The target is the ATPase component of various ABC-type transport systems (containing a duplicated ATPase) from Serpentinimonas maccroryi.

Target sequence, whose residues carry no prefix: MIFQSPGALLDPMLSVGWQLRQCAARVGAGPAEIVAALEQVGLEAQPVLRQHAGQLSGGMQQRVLIAMALLLRPQLVWADEPTSSLDSDTAAEVLQALALMQQQTGCALVLITHDLRIVAQHCEQIAVLEHGRLVEAAQVAAFMRAPASAAGQALLRAAQVLQAGG

Starting antibody Fv, numbered sequentially along its heavy (H:) and light (L:) chains: VH: QVQLVQSGAEVKKPGSSVKVSCKASGGSFRRNEVSWVRQAPGQGLEWMGRIFLIDGFTNYAQKFQGRVTITADESTSTAYMELSSLRSEDTAVYYCASHVVLLDQDNTEVYIWGQGTMVTVSS VL: DIQMTQSPSSLSASVGDRVTITCRASQGITLFPAWYQQKPGKAPKLLIYDMDVLETGVPSRFSGSGSGTDFTFTISSLQPEDIATYYCQQFISYHDTFGGGTKVEIK

Predicted starting complex, target first:
């Protein structure tokens, strides 16, 4: 689920067009910026704007949230397991849209995931938590070579098994 | 039934202020947005501004910037529009309007208007 | 700035006639319009939103269409109770904007 600053949640019972219009109004943007944001995340603007958010696939909902971030330009975006329920092709599209959004807005992006393959491909730094406590923080490249914590080593071992079986 | 109920008609002198209320009755604001629109006699609709009830953020039309203040009291489901430095050309019917989502019917938004408040500014 | 032009400003037609009203943004991309009916002394009533979706209880003789900057509202067979002024509404920037209105009368 993708989160940004408070109040930026996608309501499944409301039209996408209405929710994006509200985001645009808050920052003085208009229809052209709304269409551009949807197209940047790989969505066709006209059909998507008319749908209620609950009618969208999970991957489409994530990309609409990323489009909202493109409009609002928050300082910080939290992405909590943004691809956990998605197939691999859809997950790749969502992660590409997140990377684009971070690049365009310059926001801080905190990606919460258990999948180190995503971390390796899309992140610069990693923080490992165990029971809500920070046990390790490193540059991703250094972590992948030699995790310092037992929790980090276990995560890396698990990722290596999944990659070999995949 | 969801209704937007506005305060009664007012007669004001030039230079004074008016504050019109708009209360949601029979339902709740899923949107938490209220817009204000006025209509001078024999004229069209003129959008004045909006408030988002959840955080009080406002947009005002340029024409009214500096004279209009839109506020809300979330605990009473009531929005207010105050227009200051009244002139004769501010004589109009003032409407509130809001989006409401009908959860038990469909996912469609419904734009409901209050009954209107006549404000007459006479010297 | 972007201007909304609604035309005609008034029209007169017979019962059963097809009536068409247009709304145009001066430039840019517009989102799907809403169309409102206002009878004398009454608050506006929403008829159509998102360009072509009828509000609950609105007769099927009302319809909307359009693309880009040009949008139309149609009454397929004018009825006596349709005497009213009709307004388009669009989100133009961070403001909502109404067209100038179209007064519809029966000959």
């Amino acid at each position: 689920m993708i989160f940004q600053s408070p109040g930026a949640l996608l309501d499944p019972m409301l039209s996408v067009g209405w929710q994006l219009r509200q985001c645009a109004a808050r920052v003085g943007a208009g229809p052209a910026e709304i269409v551009a944001a949807l197209e940047q995340v790989g969505l066709e603007a006209q059909p998507v704007l008319r749908q209620h958010a609950g009618q969208l696939s999970g991957g489409m909902q994530q990309r609409v949230l990323i489009a909202m971030a493109l409009l609002l330009r928050p300082q910080l975006v939290w992405a909590d397991e943004p691809t956990s329920s998605l197939d691999s092709d859809t997950a790749a599209e969502v992660l590409q849209a997140l990377a684009l959004m971070q690049q365009q807005t310059g926001c801080a992006l905190v990606l919460i995931t258990h999948d180190l393959r995503i971390v390796a491909q899309h992140c610069e730094q990693i923080a490992v938590l165990e029971h809500g406590r920070l046990v390790e923080a490193a540059q991703v490249a250094a972590f992948m070579r030699a995790p310092a914590s037992a929790a980090g080593q276990a995560l890396l071992r698990a990722a290596q098994v999944l990659q070999a079986g995949g | 039934q969801v209704q937007l109920v506005q305060s009664g008609a007012e007669v004001k002198k030039p230079g004074s202020s008016v504050k019109v209320s708009c209360k949601a009755s029979g339902g709740s604001f899923r949107r938490n947005e209220v817009s204000w629109v006025r209509q001078a006699p024999g004229q069209g609709l003129e959008w004045m501004g909006r408030i988002f009830l959840i955080d009080g953020f406002t947009n005002y039309a340029q024409k009214f910037q500096g004279r209009v203040t839109i506020t809300a009291d979330e605990s009473t489901s009531t929005a207010y529009m105050e227009l200051s430095s009244l002139r004769s050309e501010d004589t109009a019917v003032y409407y509130c309007a809001s989006h409401v989502v009908l959860l038990d019917q469909d996912n469609t938004e419904v734009y409901i208007w209050g009954q209107g408040t006549m404000v007459t500014v006479s010297s | 700035d972007i201007q909304m032009t609604q035309s005609p400003s008034s029209l007169s037609a017979s019962v059963g006639d097809r009536v068409t009203i247009t709304c145009r943004a001066s430039q840019g991309i517009t989102l799907f319009p809403a169309w409102y009916q206002q009878k004398p002394g009454k608050a506006p009533k929403l008829l159509i939103y998102d360009m072509d979706v009828l509000e609950t209880g609105v007769p099927s003789r009302f319809s909307g269409s359009g693309s880009g900057t040009d949008f139309t509202f149609t009454i397929s067979s004018l009825q006596p109770e349709d005497i009213a002024t009709y307004y388009c509404q669009q989100f133009i920037s961070y403001h909502d904007t109404f067209g100038g209105g179209t007064k519809v009368e029966i000959k």

All structures and outcomes here are computed predictions, and none has been confirmed by experiment.

## Variant 1

Combining H:V110I with L:T30L puts the variant far behind the starting design in the prediction. Beforehand, H:V110 in CDR-H3 has no stable contact with the target, and L:T30 in CDR-L1 only grazes P31. The variant cannot be placed reliably, and these sparse contacts do not explain why. The starting sequence remains the working design.

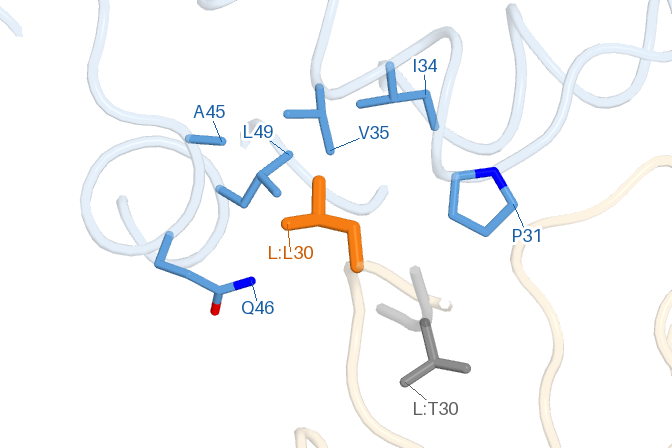
L:T30L near target P31, I34 and V35, with the old side chain gray, the new one orange and target residues blue. Each close-up shows one of several predicted models, with close polar atoms joined by dashes; only those that persist from model to model count as bonds in the text.

## Variant 2

With H:N32P, H:N107F and L:F91S, the variant ranks far higher. In CDR-H1, proline packs against L14 and W18, where asparagine had no steady partner. H:F107 in CDR-H3 retains the contact with M13. In CDR-L3, L:F91 covered R21, A24, A25, G30 and P31, whereas the small serine just brushes R21.

The pose shifts: H:R31 leaves L14 and W18, H:F52 reaches W18, and H:E109 hydrogen-bonds to the S15 backbone and target H52. Nonpolar proline plausibly suits the L14/W18 patch, and less bulk at L:91 may let the antibody settle differently, but no mutation is isolated. All three enter the working design.

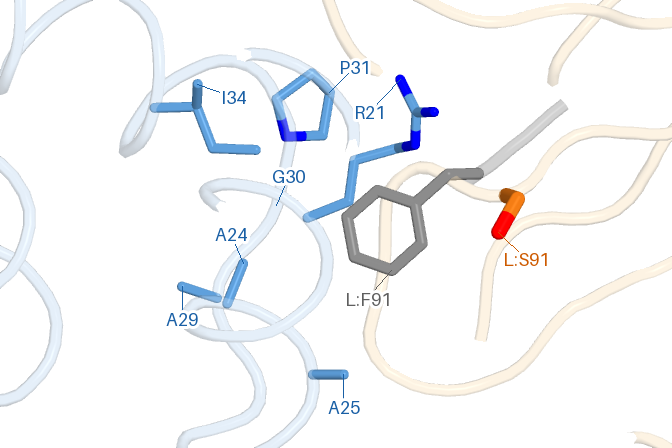
L:F91S beside target R21, A24, A25 and P31.

## Variant 3

H:L103T plus L:Y94M ranks far lower than the working design and is discarded. H:L103 in CDR-H3 lay against M13, and L:Y94 in CDR-L3 against A25 and G28. No dependable pose emerges afterward. Threonine may be too short and polar for the methionine, or a flexible chain may replace the flat tyrosine ring poorly.

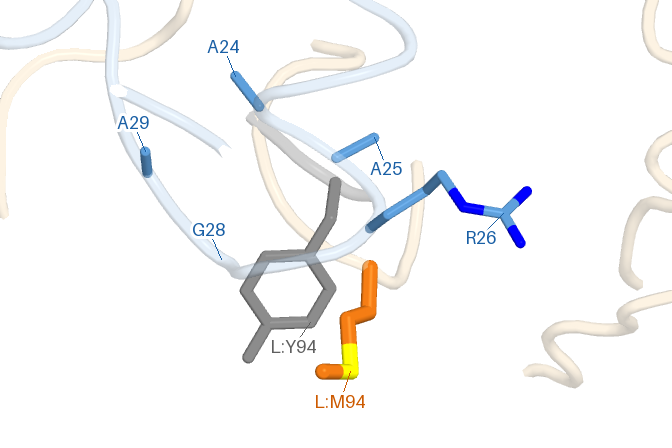
L:Y94M near target A25, R26 and G28.

## Variant 4

The pair H:E33L and H:F52S comes out far behind in the prediction. H:E33 in CDR-H1 rested on W18, while H:F52 in CDR-H2 spanned W18, Q22 and A25. The new binding mode is uncertain. Serine probably cannot fill the space of the aromatic ring, although losing the glutamate may also matter.

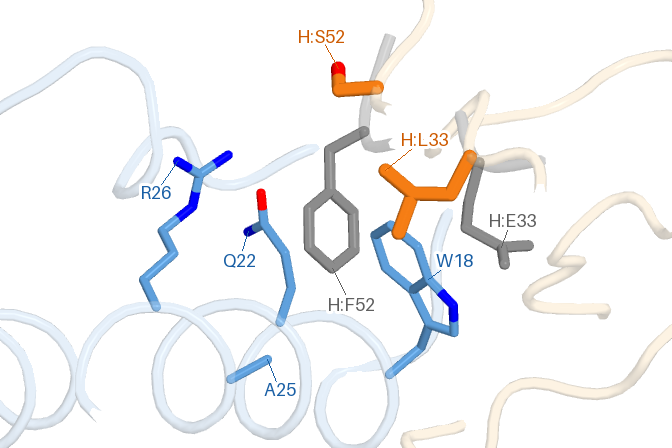
H:F52S and H:E33L laid onto the earlier design's pose, with target W18, Q22, A25 and R26.

## Variant 5

Introducing H:F57Y, H:H99A and H:F107Q gives a far lower rank. The replaced residues packed against R26, W18 and M13, respectively, and the variant has no well-defined placement. Alanine removes a ring from beside W18, while the other two mutations add polarity to packing surfaces. Any of these could contribute.

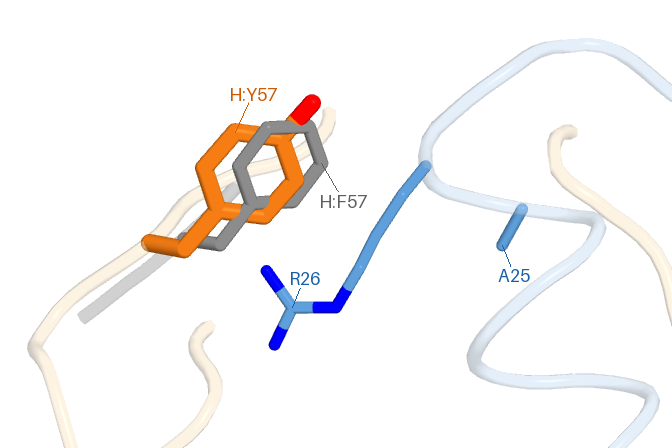
H:F57Y laid onto the earlier design's pose, beside target A25 and R26.

## Variant 6

The prediction puts H:F107G with L:V53I and L:H95A far behind. Glycine gives up packing on M13 and makes a backbone hydrogen bond to target H52. L:I53 in CDR-L2 skims R50, and L:95 has no steady contact in either form.

In the shifted pose, H:P32 loses L14 and W18, and H:F52 loses W18. H:F57 gains A25 and H:E33 forms a salt bridge with R21, but H:R50 also approaches that like-charged arginine. Lost hydrophobic packing and repulsion plausibly outweigh the gains.

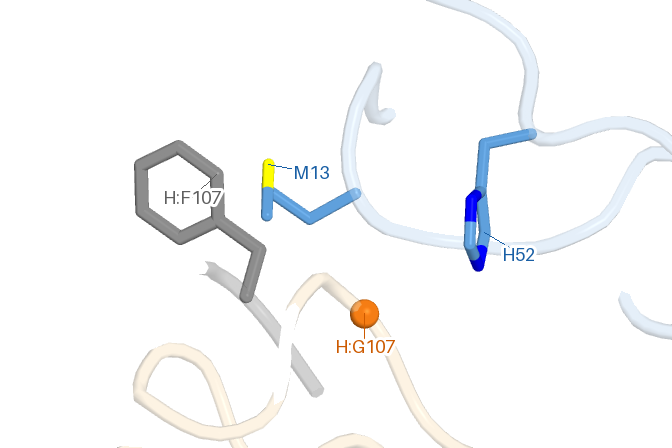
H:F107G with target M13 and H52.

## Variant 7

L:I29K together with L:D50R ranks far lower. L:I29 in CDR-L1 made only glancing contact with P31, but L:D50 in CDR-L2 formed a salt bridge with R21. No reliable pose is found for the variant. Added positive charge facing target R21 and R50 is a likely cause.

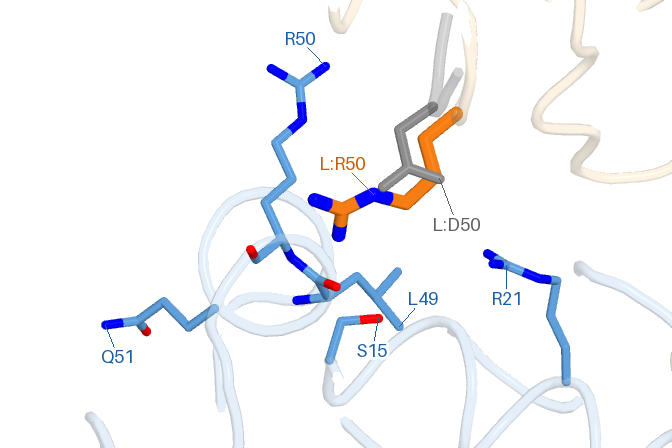
L:D50R laid onto the earlier design's pose, near target R21, L49 and R50.

## Variant 8

With L:D50E and L:S93Y, the design comes out far behind in the prediction. Glutamate keeps the charge but loses the salt bridge, only brushing R21 and R50. In CDR-L3, L:S93 lightly touched A25 and A29, and tyrosine merely skims G28 through P31. H:F52 also loses A25. Either the missing ion pair or the poorly packed new ring could be responsible.

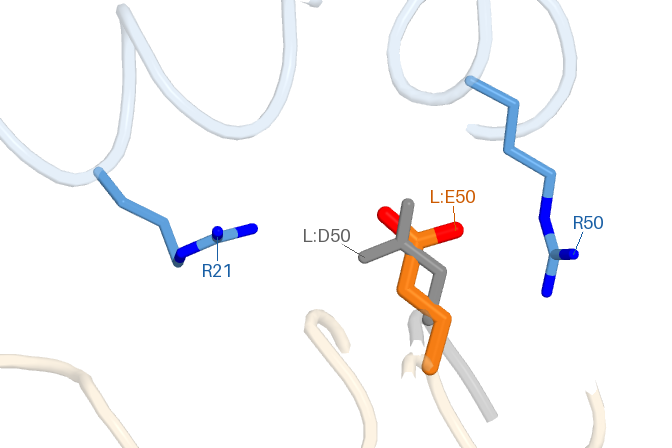
L:D50E with target R21 and R50.

## Variant 9

L:G28L and L:S91W together rank far lower. L:G28 in CDR-L1 scarcely reached P31, and L:S91 scarcely reached R21. Their replacements cannot be positioned with confidence. Tryptophan restores bulk where variant 2 removed it, consistent with a preference for a small residue, though replacing glycine could also strain CDR-L1.

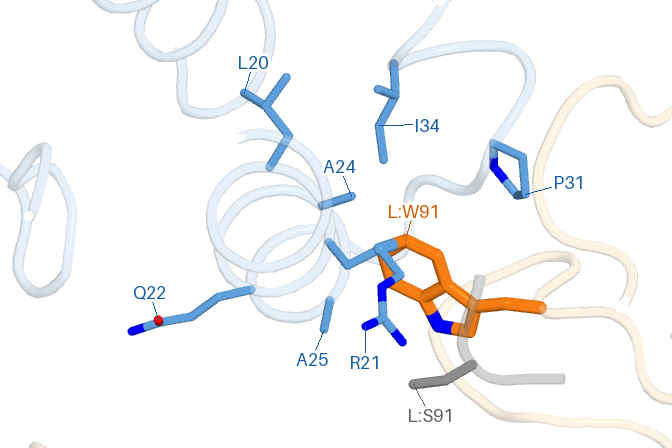
L:S91W among target R21, A24, A25, P31 and I34.

## Variant 10

H:F107Y with L:H95P comes out ahead in the prediction, and both join the working design. Phenylalanine packed only against M13. Tyrosine adds target H52, G54 and Q55, and its backbone hydrogen-bonds to H52. Elsewhere, H:V101 gains M13 and L:Y94 loses G28.

A ring with a polar tip seems suited to this partly polar patch. L:95 still has no steady target contact, but proline could contribute by stiffening CDR-L3.

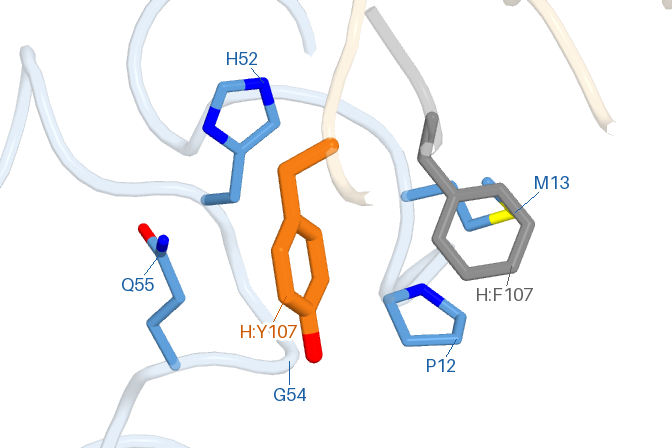
H:F107Y with target M13, H52, G54 and Q55.

## Variant 11

The CDR-H2 mutations H:F52Y and H:I54H rank far lower than the updated working design. H:F52 sat against W18, Q22 and A25, and H:I54 lightly touched L9 and R26. The variant's placement is unresolved. Both mutations add polar groups to nonpolar side chains, which may be costly without hydrogen-bond partners.

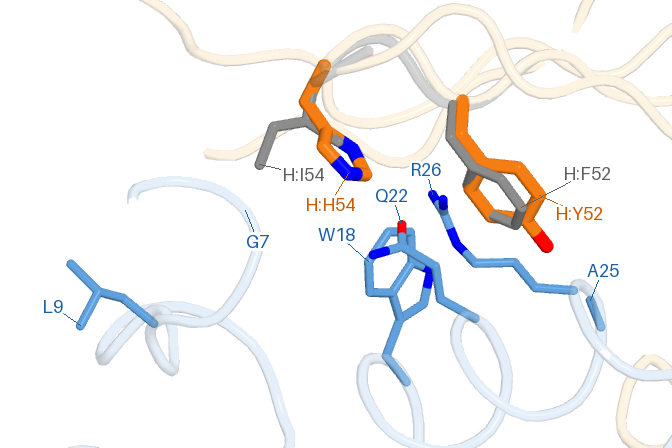
H:F52Y and H:I54H near target L9, W18, Q22, A25 and R26.

## Variant 12

In CDR-H3, H:H99V plus H:L102R comes out far behind in the prediction. H:H99 packed against W18 and H:L102 grazed M13, and no trustworthy pose remains. Valine may be a poor substitute for a flat ring against tryptophan, and arginine may be unwelcome beside methionine.

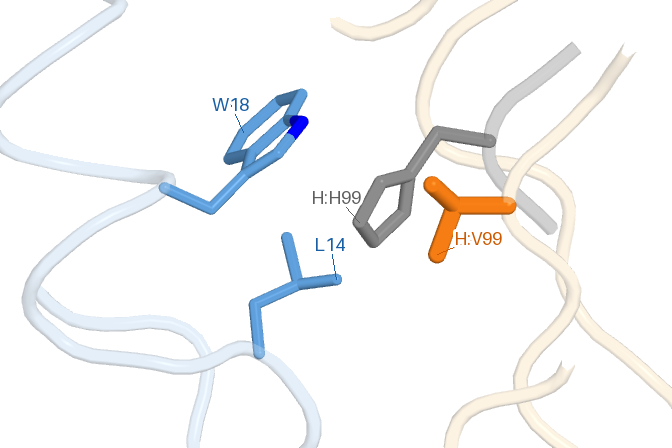
H:H99V beside target L14 and W18.

## Variant 13

A far lower rank follows from H:H99F and L:D52E. The original residues supplied packing on W18 and a salt bridge with R50, respectively, and the variant has no dependable pose. Although ring character and charge are preserved, histidine's polarity or aspartate's shorter reach may matter.

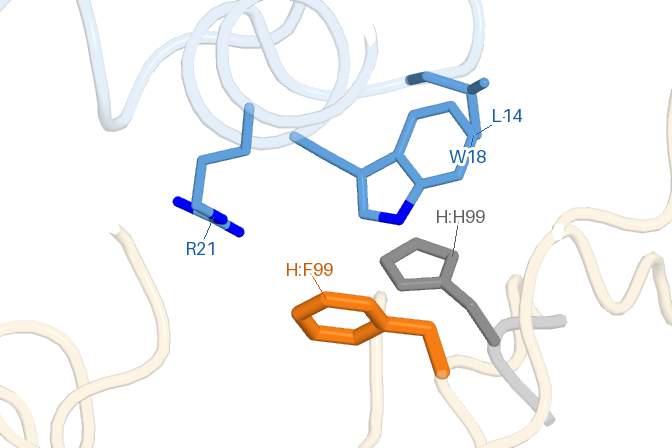
H:H99F with target L14, W18 and R21.

## Variant 14

H:Y107W with L:D50E ranks about level with the working design, which is retained. Tryptophan reproduces tyrosine's packing on M13, H52, G54 and Q55, along with the backbone hydrogen bond. L:E50 loses the R21 salt bridge but keeps a backbone hydrogen bond to R50.

That bridge appears dispensable here, unless tryptophan compensates. This casts suspicion on L:S93Y in variant 8, though the backgrounds differ.

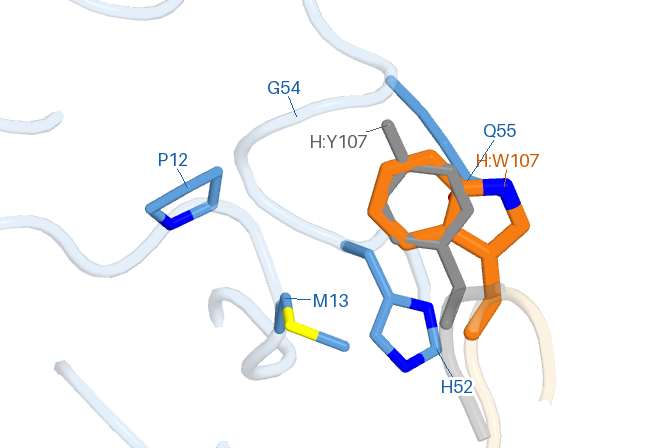
H:Y107W beside target M13, H52, G54 and Q55.

## Variant 15

Pairing L:T30L with L:I92V ranks higher, and the variant becomes the working design. L:T30 had no stable contact, whereas leucine packs against P31 and V35. In CDR-L3, the shorter L:V92 keeps R21 and P31 but releases I34. L:F32 gains G17 and L:S91 hydrogen-bonds to R21, while L:D50 loses its backbone bond to R50.

Covering the nonpolar P31/V35 surface plausibly helps. However, L:T30L was also in variant 1, so any benefit appears to depend on the background or the accompanying mutation.

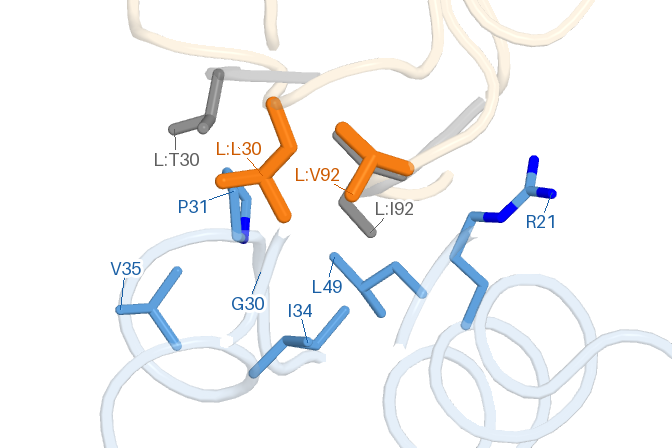
L:I92V and L:T30L with target R21, P31, I34 and V35.

## Variant 16

H:Y107W and L:D52Y come out behind in the prediction. Tryptophan keeps the current tyrosine contacts with target H52, G54 and Q55 and adds P12 and M13. L:Y52 packs against R50 in place of a salt bridge. Since tryptophan seemed tolerated in variant 14, the lost charge pair is the likelier cause.

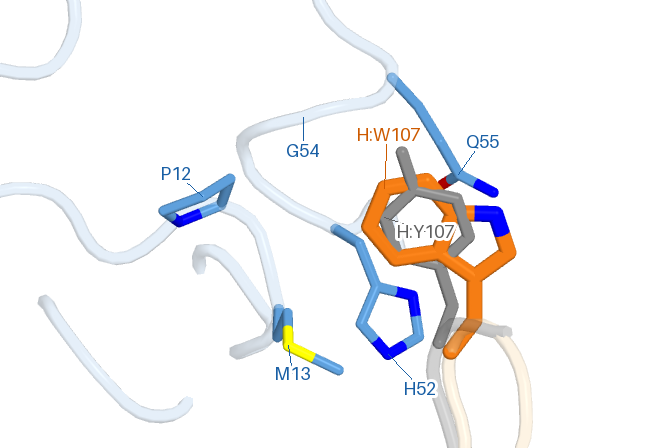
H:Y107W near target P12, M13, H52, G54 and Q55.

## Variant 17

The combination of H:P32T, H:D55S and H:Y107L ranks far lower. H:T32 meets Q22 instead of L14 and W18. H:S55 in CDR-H2 trades the R26 salt bridge for packing on R26 and a hydrogen bond to the A25 backbone. H:L107 leaves target H52, G54 and Q55 for M13 and L14.

As the pose moves, H:F52 exchanges W18 and Q22 for G28, H:F57 reaches V27 and G28, and H:R30 loses its salt bridge with D11. Altering several anchors at once probably lets the heavy chain slide away from W18.

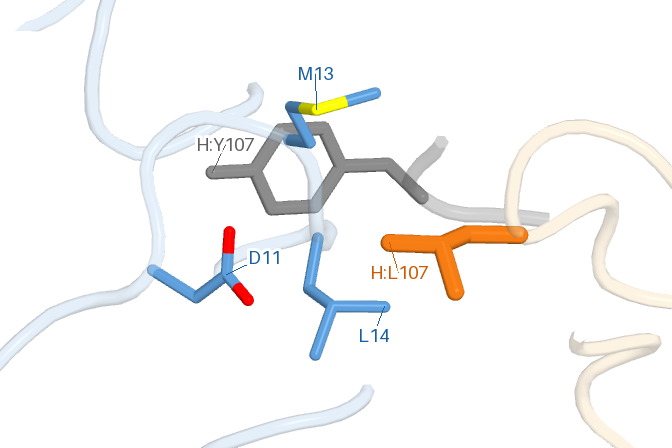
H:Y107L with the old binder laid onto the new pose, near target D11, M13 and L14.

## What the predictions favor

The best design overall is variant 15, which ranks far higher than the start and has a confidently predicted interface. It carries H:N32P, H:N107Y, L:T30L, L:F91S, L:I92V and L:H95P.

Final sequence: VH: QVQLVQSGAEVKKPGSSVKVSCKASGGSFRRPEVSWVRQAPGQGLEWMGRIFLIDGFTNYAQKFQGRVTITADESTSTAYMELSSLRSEDTAVYYCASHVVLLDQDYTEVYIWGQGTMVTVSS VL: DIQMTQSPSSLSASVGDRVTITCRASQGILLFPAWYQQKPGKAPKLLIYDMDVLETGVPSRFSGSGSGTDFTFTISSLQPEDIATYYCQQSVSYPDTFGGGTKVEIK

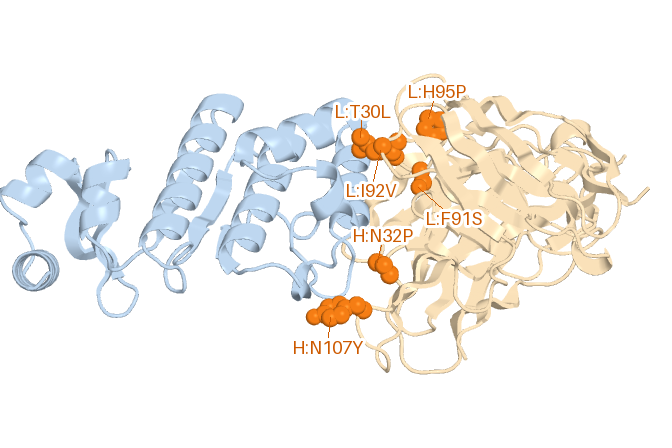
The final complex, with the target pale blue, the binder pale orange and side chains that differ from the start as orange spheres.

Because mutations were always combined, preferences at single positions are inferences. The predictions favor close packing around target W18 by H:P32, H:F52 and H:H99, with H:V101 covering M13 and L14. H:107 favors tyrosine, or apparently tryptophan, against target H52, G54 and Q55. On the light chain, aliphatic L:L30 and L:V92 cover P31, small L:S91 hydrogen-bonds to R21, and aromatic L:F32 and L:Y94 lie against R21 and A25, respectively.

Around this packing, the favored design pairs H:R30 with D11, H:D55 with R26 and L:D52 with R50, while H:N59 and H:E109 hydrogen-bond to the target backbone. The predictions argue against removing those charge pairs, adding positive charge near R21 and R50, placing large rings at L:91 or L:93, shrinking H:107, or making even conservative changes to the residues that surround W18.